Target, the damage-inducible protein DinB from Bacteroidota: MRITPTFSTLFALMITANFALAQTDNSTLIVDWERAKAYTLEYMEAMPEESYSLQPTPEMRSFAQQMLHLTDGNYGFAANALGVESPSGFGDNEKVEDQSKANVIKLVTDGYDFIINAIKDSDPAKMGEKVTLFGRFEMSRKMALAKGFEHQTHHRGQTTVYLRLAGVTPPQEKLF

Starting design, a 69-residue minibinder: QSLSRSERSEEAQELYKAYEKQIKELQKRIKEAEKKDDKNGEKSRELRRELEELEDKKADVAIKYFMDD

Folding the sequences together gives this model.
Amino acid sequence: MRITPTFSTLFALMITANFALAQTDNSTLIVDWERAKAYTLEYMEAMPEESYSLQPTPEMRSFAQQMLHLTDGNYGFAANALGVESPSGFGDNEKVEDQSKANVIKLVTDGYDFIINAIKDSDPAKMGEKVTLFGRFEMSRKMALAKGFEHQTHHRGQTTVYLRLAGVTPPQEKLF
Amino acid sequence: QSLSRSERSEEAQELYKAYEKQIKELQKRIKEAEKKDDKNGEKSRELRRELEELEDKKADVAIKYFMDD
């Protein structure tokens, strides 16, 4: 008895192809990071120039330092998750002398553009590959980017309190 | 607390960069030892254990810097 390729075989190939096509780009990841960039920029625009040095307590980062710190995070996570070379070193953005509103916005924007472009240039098929963060935590490239997303979210979220302390109503949360 | 946030951040950056420099030098020594293949790789294994210790120290600094608010 001769068995021709069945509809089940063709269906399995179509399902496999559709699953592979669903994993051929990083479009959802890019959309989320572009939204995160816009979200952070809204906070930075809303904060008055004179309040960029605001510290809730002496132990905490200033508003400017929070934004520059999350920017150092974006560079570091891009480099470690995607194997790209960062143009800045560890903590370099937070250390800059010019922490004016205009310069902080420029540096934060550059940092978001760096990780977004690194994601755009990356191979979606490699997102399951293992990397090691901080020389200690092994995970997939995709999970490492998720940790980076969580990190900038954490620090932006803290700055909601800074806006309130400066007498500013925070912009609406940009979850969508 | 005796150190300000800026002083803590600067201290962490300097320490991290110092470990990074030591790690880069050690990686060069490991490559050199591996080319010589000294005594069943005993030298390269010693250097790789030292590398792991330095990576752990660098990791501790980075974790404290990024995860301590």

The site combined helical target residues, including His69, Asp72, Gly73, Glu94, Lys95 and His151, with strand residues Arg136 and Phe137. Target loops added Pro58 through Arg61, Phe90, Gly91 and Phe134. The binder faced this mixed aromatic and charged surface with two helices and a terminal loop. Binding was never measured; every structure and outcome described here was computed.

## Candidate 1: positions 9 and 66

The variant carrying p.Ser9Phe and p.Phe66Tyr probably bound about as well as the starting design, according to the prediction. In the binder's first helix, Ser9 had hydrogen-bonded to target Glu94, whereas phenylalanine lay against Gly91, Glu94 and Lys95. In the second helix, Tyr66 kept the old ring's packing with target Gly73, Phe90 and Phe134 but lost His69 and Asp72. Gains and losses may have canceled, and neither swap was kept.

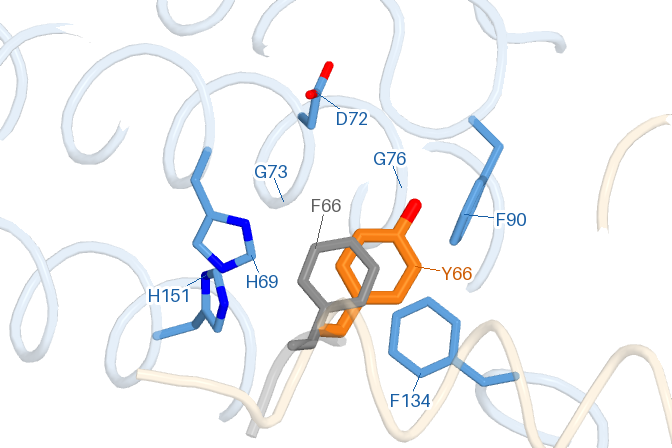
The p.Phe66Tyr swap near target Gly73, Phe90, Phe134 and His151, with the old side chain gray, the new one orange and target residues blue. Throughout, dashed lines are the polar contacts of just the one model drawn; the description keeps to bonds found in a majority of the models.

## Candidate 2: position 13

Under p.Gln13Gly, predicted binding was preserved. The binder's Gln13, in the first helix, had rested on target Phe90 and Lys95 and hydrogen-bonded to Asp92, Lys95 and the Phe90 backbone. Glycine only grazed Phe90. Those bonds apparently contributed little overall, as often happens when water can supply equivalent partners. The starting design remained the current lead.

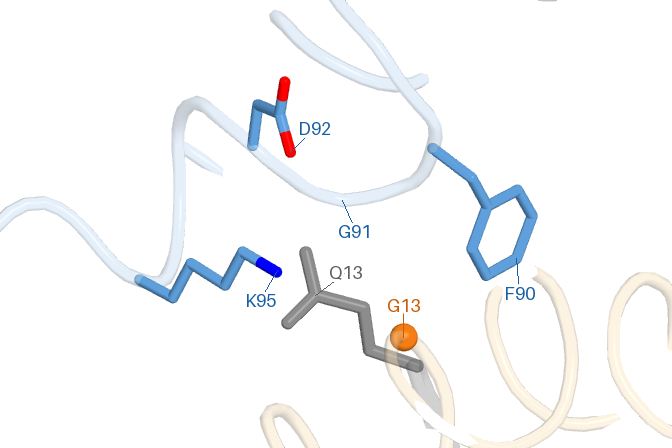
The p.Gln13Gly swap beside target Phe90, Gly91, Asp92 and Lys95.

## Candidate 3: position 69

With p.Asp69Asn, the modelled complex appeared as stable as that of the current lead. The binder's last residue hydrogen-bonded to target His154 and Gln158 both before and after the swap. An amide can accept hydrogen bonds much as a carboxylate does, so the charge seemed dispensable. Asp69 stayed.

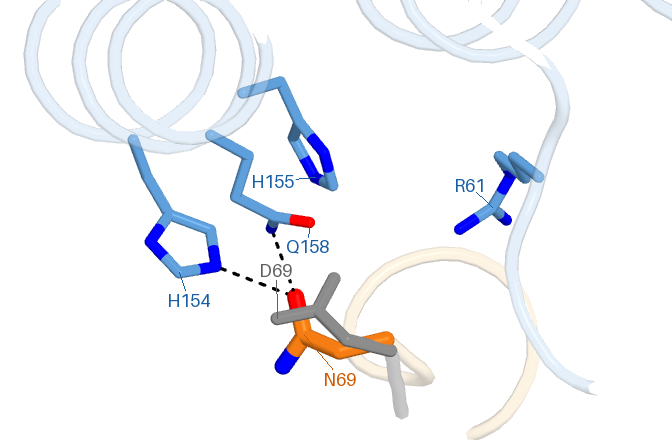
The p.Asp69Asn swap near target Arg61, His154, His155 and Gln158.

## Candidate 4: positions 16, 56, 62 and 66

Together, p.Tyr16Leu, p.Asp56Tyr, p.Ala62Gly and p.Phe66Tyr were predicted to make a far looser binder. In the current lead, binder Tyr16, Ala62 and Phe66 all touched target Phe90, while Asp56 made a backbone hydrogen bond with target Arg136. The variant could not be placed reliably, so its contacts were unknown. Thinner packing around Phe90 and a helix-weakening glycine were plausible causes, but no single swap could be blamed. All were discarded.

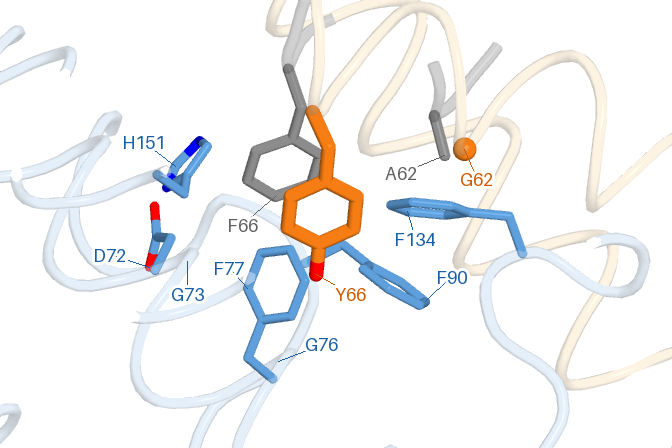
The p.Phe66Tyr and p.Ala62Gly swaps near target Gly73, Phe77, Phe90, Phe134 and His151.

## Candidate 5: positions 8 and 65

The variant with p.Arg8Tyr and p.Tyr65Arg was modelled as probably binding worse. Binder Arg8 had hydrogen-bonded to the backbone of target Glu59. Tyr65, in the binder's second helix, had lain against target His69, Phe90 and Glu94, also hydrogen-bonding to the last. No dependable binding arrangement emerged, leaving the cause unresolved, and the pair was dropped.

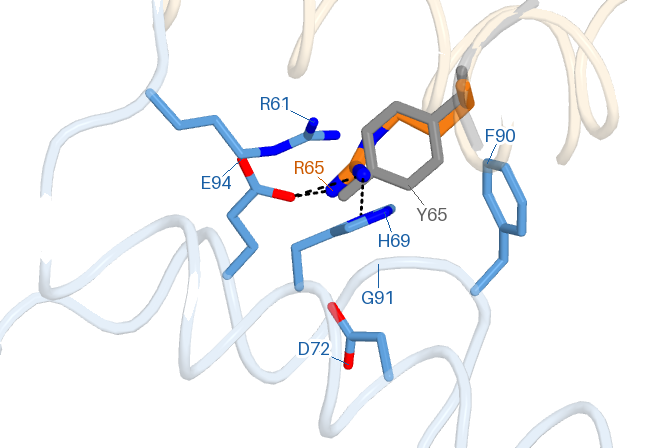
The p.Tyr65Arg swap among target Arg61, His69, Asp72, Phe90 and Glu94.

## Candidate 6: position 65

Predicted binding improved under p.Tyr65Glu. The glutamate still packed against target Phe90, but it gave up the tyrosine's other contacts and brought a negative charge close to target Glu94. These local changes did not explain the gain. Elsewhere, binder Arg5 acquired a salt bridge to Glu94 and a backbone hydrogen bond to target Pro58, which may have outweighed the losses. This candidate became the current lead.

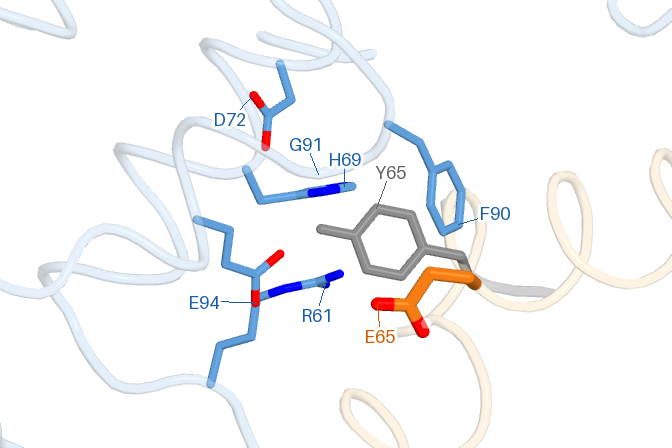
The p.Tyr65Glu swap near target His69, Asp72, Phe90 and Glu94.

## Candidate 7: position 65

Carrying p.Glu65Gly, the computed complex appeared far less stable than the current lead's. Where glutamate had packed against target Phe90, glycine merely brushed it and Arg61. Binder Arg5 also lost its links to target Pro58 and Glu94. Removing the charge repulsion was evidently not enough: the position seemed to need a side chain to cover Phe90, support the helix, or both. Glu65 was retained.

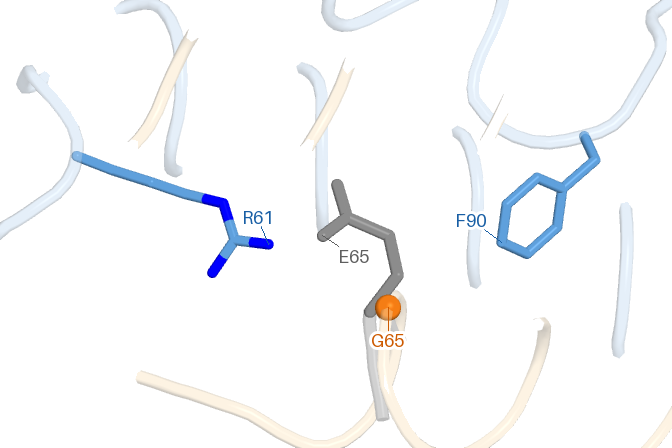
The p.Glu65Gly swap beside target Arg61 and Phe90.

## Candidate 8: position 69

The p.Asp69Trp swap likely left the binder neither tighter nor looser in the prediction. In the current lead, binder Asp69 made a backbone hydrogen bond with target Gln66. Tryptophan kept it, added another with target Arg61 and settled against Met60. The loop end accommodated a large ring without clear benefit, perhaps because chain ends are mobile, and the swap was not adopted.

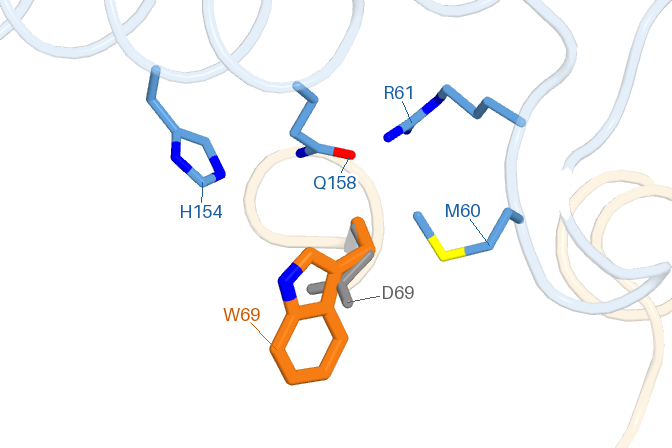
The p.Asp69Trp swap near target Met60, Arg61, His154 and Gln158.

## Candidate 9: position 13

The p.Gln13Phe variant was expected to bind about as well as the current lead. The glutamine's hydrogen bonds to target Lys95 and the Phe90 backbone gave way to a ring spread across Phe90, Gly91, Glu94 and Lys95. Meanwhile, binder Arg5 lost its bonds to target Pro58 and Glu94, possibly offsetting the broader packing. The current lead was unchanged.

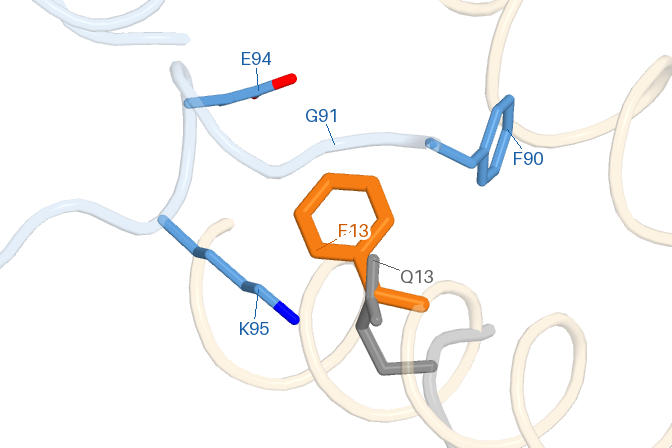
The p.Gln13Phe swap against target Phe90, Gly91, Glu94 and Lys95.

## Candidate 10: positions 5, 13, 16 and 62

Under p.Arg5Ala, p.Gln13Tyr, p.Tyr16Phe and p.Ala62Ile, predicted binding was impaired. Binder Ala5 kept the contacts with target Pro58, Met60 and Arg61 but could not form the salt bridge to Glu94. Tyr13 touched only target Lys95, Phe16 stayed on target Phe90, and Ile62 packed against Phe90 and Phe134, which alanine had scarcely reached.

Losing the salt bridge while binder Glu65 remained may have hurt, as may the loss of binder Phe66's contacts with target His69. The swaps' effects could not be separated, and the set was rejected.

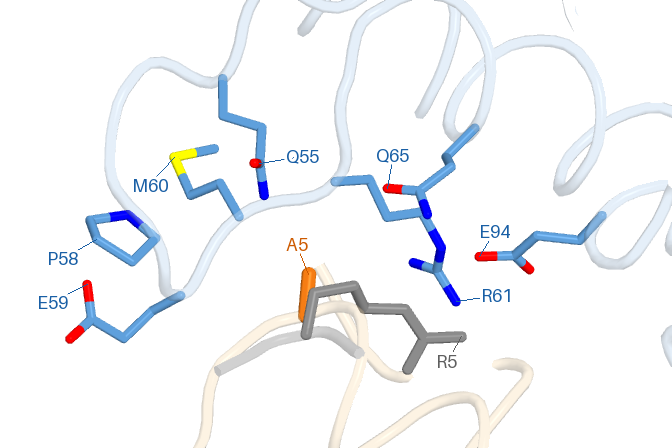
The p.Arg5Ala swap near target Pro58, Met60, Arg61 and Glu94.

## Candidate 11: position 12

With p.Ala12Tyr, the modelled complex appeared less stable than the current lead's. Binder Ala12, in the first helix, had lightly touched target Phe90, while tyrosine found no lasting partner on the target. The contacts explained little, although a bulky ring might have fitted poorly in the space available. Alanine stayed.

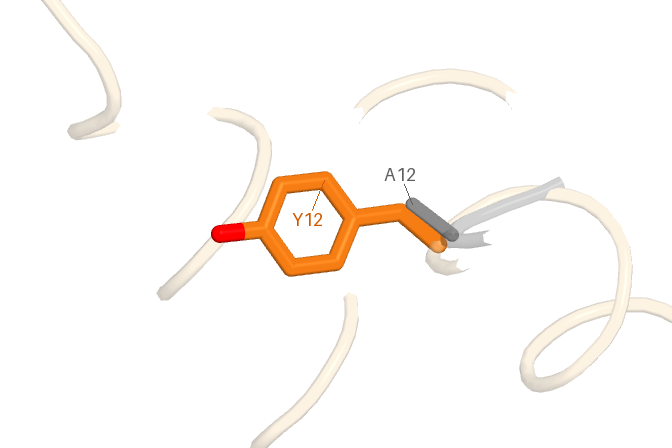
The p.Ala12Tyr swap, with no target residue near enough to be drawn.

## Candidate 12: position 66

The p.Phe66Gln swap was predicted to yield a much looser binder. The binder's phenylalanine had nestled among target His69, Gly73, Phe77, Phe134 and His151. Glutamine gained hydrogen bonding to His151 but packed only against that residue and Phe134. Since tyrosine had been tolerated in candidate 1, this largely aromatic patch seemed to need a broad ring, for which a polar amide was a poor substitute. Phe66 was kept.

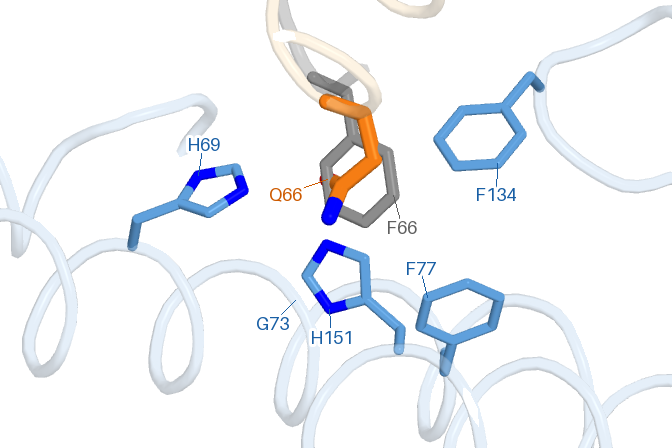
The p.Phe66Gln swap among target His69, Gly73, Phe77, Phe134 and His151.

## Candidate 13: positions 5 and 65

The variant combining p.Arg5Ala and p.Glu65Tyr probably bound better than the current lead, by prediction. Binder Ala5 still touched target Arg61, without the arginine's like-charge clash there or its salt bridge to Glu94. The restored Tyr65 packed against target His69, Phe90 and Gly91 and hydrogen-bonded to His69, Asp72 and Glu94, putting a hydroxyl where a repelling carboxylate had been.

This candidate became the current lead. It differed from the starting design only by p.Arg5Ala, so alanine was favored over arginine when Tyr65 was present, plausibly through relief of repulsion from target Arg61.

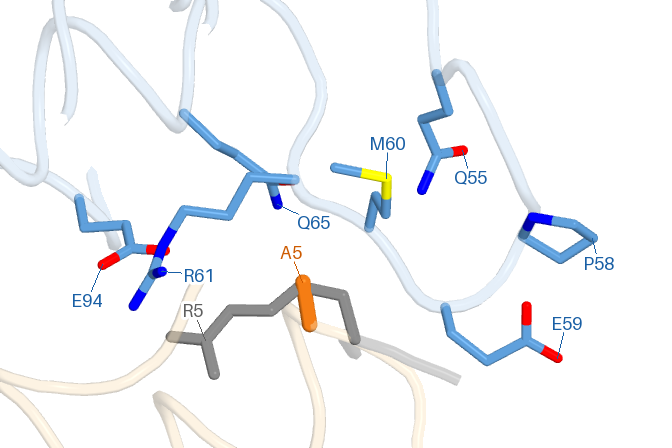
The p.Arg5Ala swap beside target Pro58, Glu59, Met60, Arg61 and Glu94.

## Candidate 14: positions 4, 13, 62 and 69

Under p.Ser4Thr, p.Gln13Phe, p.Ala62Ile and p.Asp69Trp, predicted binding improved. Thr4, in the binder's opening loop, rested on target Pro58, which serine had only skimmed. Phe13 exchanged hydrogen bonds for packing across target Phe90, Gly91, Glu94 and Lys95. Ile62 reached target Phe134 as well as Phe90, and Trp69 lay against target Met60, its backbone bond moving from Gln66 to Arg61.

Each swap added nonpolar contact, a plausible shared source of the gain. None could take individual credit: Phe13 and Trp69 had each been neutral on an earlier lead, and Ile62 had belonged to a rejected set. All four entered the current lead.

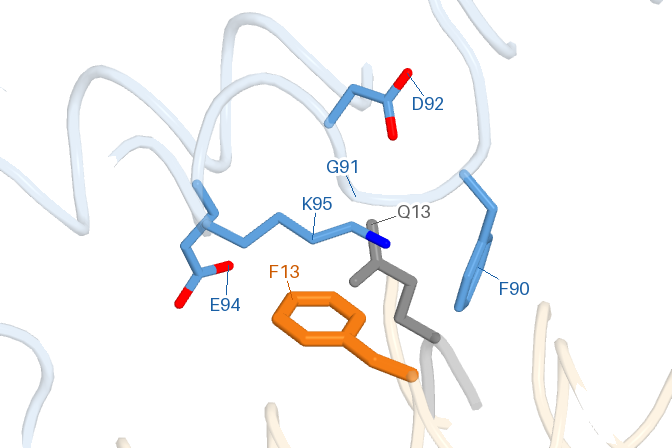
The p.Gln13Phe swap near target Phe90, Gly91, Asp92, Glu94 and Lys95.

## Candidate 15: positions 3, 4, 5 and 59

Carrying p.Leu3Val, p.Thr4Lys, p.Ala5Arg and p.Ala59Ile, the computed complex appeared far less stable than the current lead's. Binder Val3 lost the leucine's faint contact with target Glu59, and Lys4 withdrew from close packing on target Pro58. Arg5 again placed positive charge beside target Arg61, while Ile59 pressed more closely on target Arg136 than alanine had. Added positive charge near Arg61 was a reasonable suspect, though not an isolated cause. None of the swaps was kept.

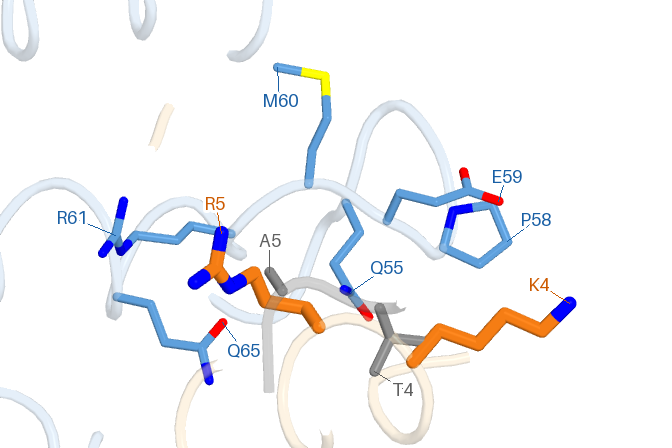
The p.Ala5Arg and p.Thr4Lys swaps near target Pro58, Glu59, Met60 and Arg61.

## What the predictions favored

Candidate 14 was the best design overall, predicted to bind far better than the starting design, with a confidently modelled interface. It carried p.Ser4Thr, p.Arg5Ala, p.Gln13Phe, p.Ala62Ile and p.Asp69Trp.

Final sequence: QSLTASERSEEAFELYKAYEKQIKELQKRIKEAEKKDDKNGEKSRELRRELEELEDKKADVIIKYFMDW

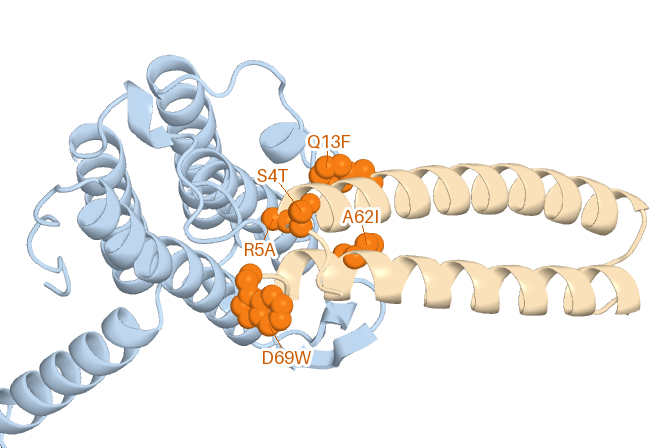
The final complex, with the target pale blue, the binder pale orange and side chains that differ from the start as orange spheres.

The predictions favored nonpolar cover over target Phe90 and Phe134, supplied by binder Ala12, Phe13, Tyr16, Val61, Ile62, Tyr65 and Phe66. Position 66 called for an aromatic ring. Position 65 did best with tyrosine, able both to pack and to hydrogen-bond to target His69, Asp72 and Glu94, when paired with a small, neutral residue at position 5. Binder positions 13 and 69 were permissive. Around this core, binder Asp56 and Asp60 paired with target Arg136, and Asp68 with target Arg61.

The predictions disfavored glycine at binder position 65, glutamine at 66 and a bulky ring at 12. More tentatively, they argued against positive charge near target Arg61 from the binder's amino-terminal end, and against trading ring packing at position 66 for extra hydrogen bonds.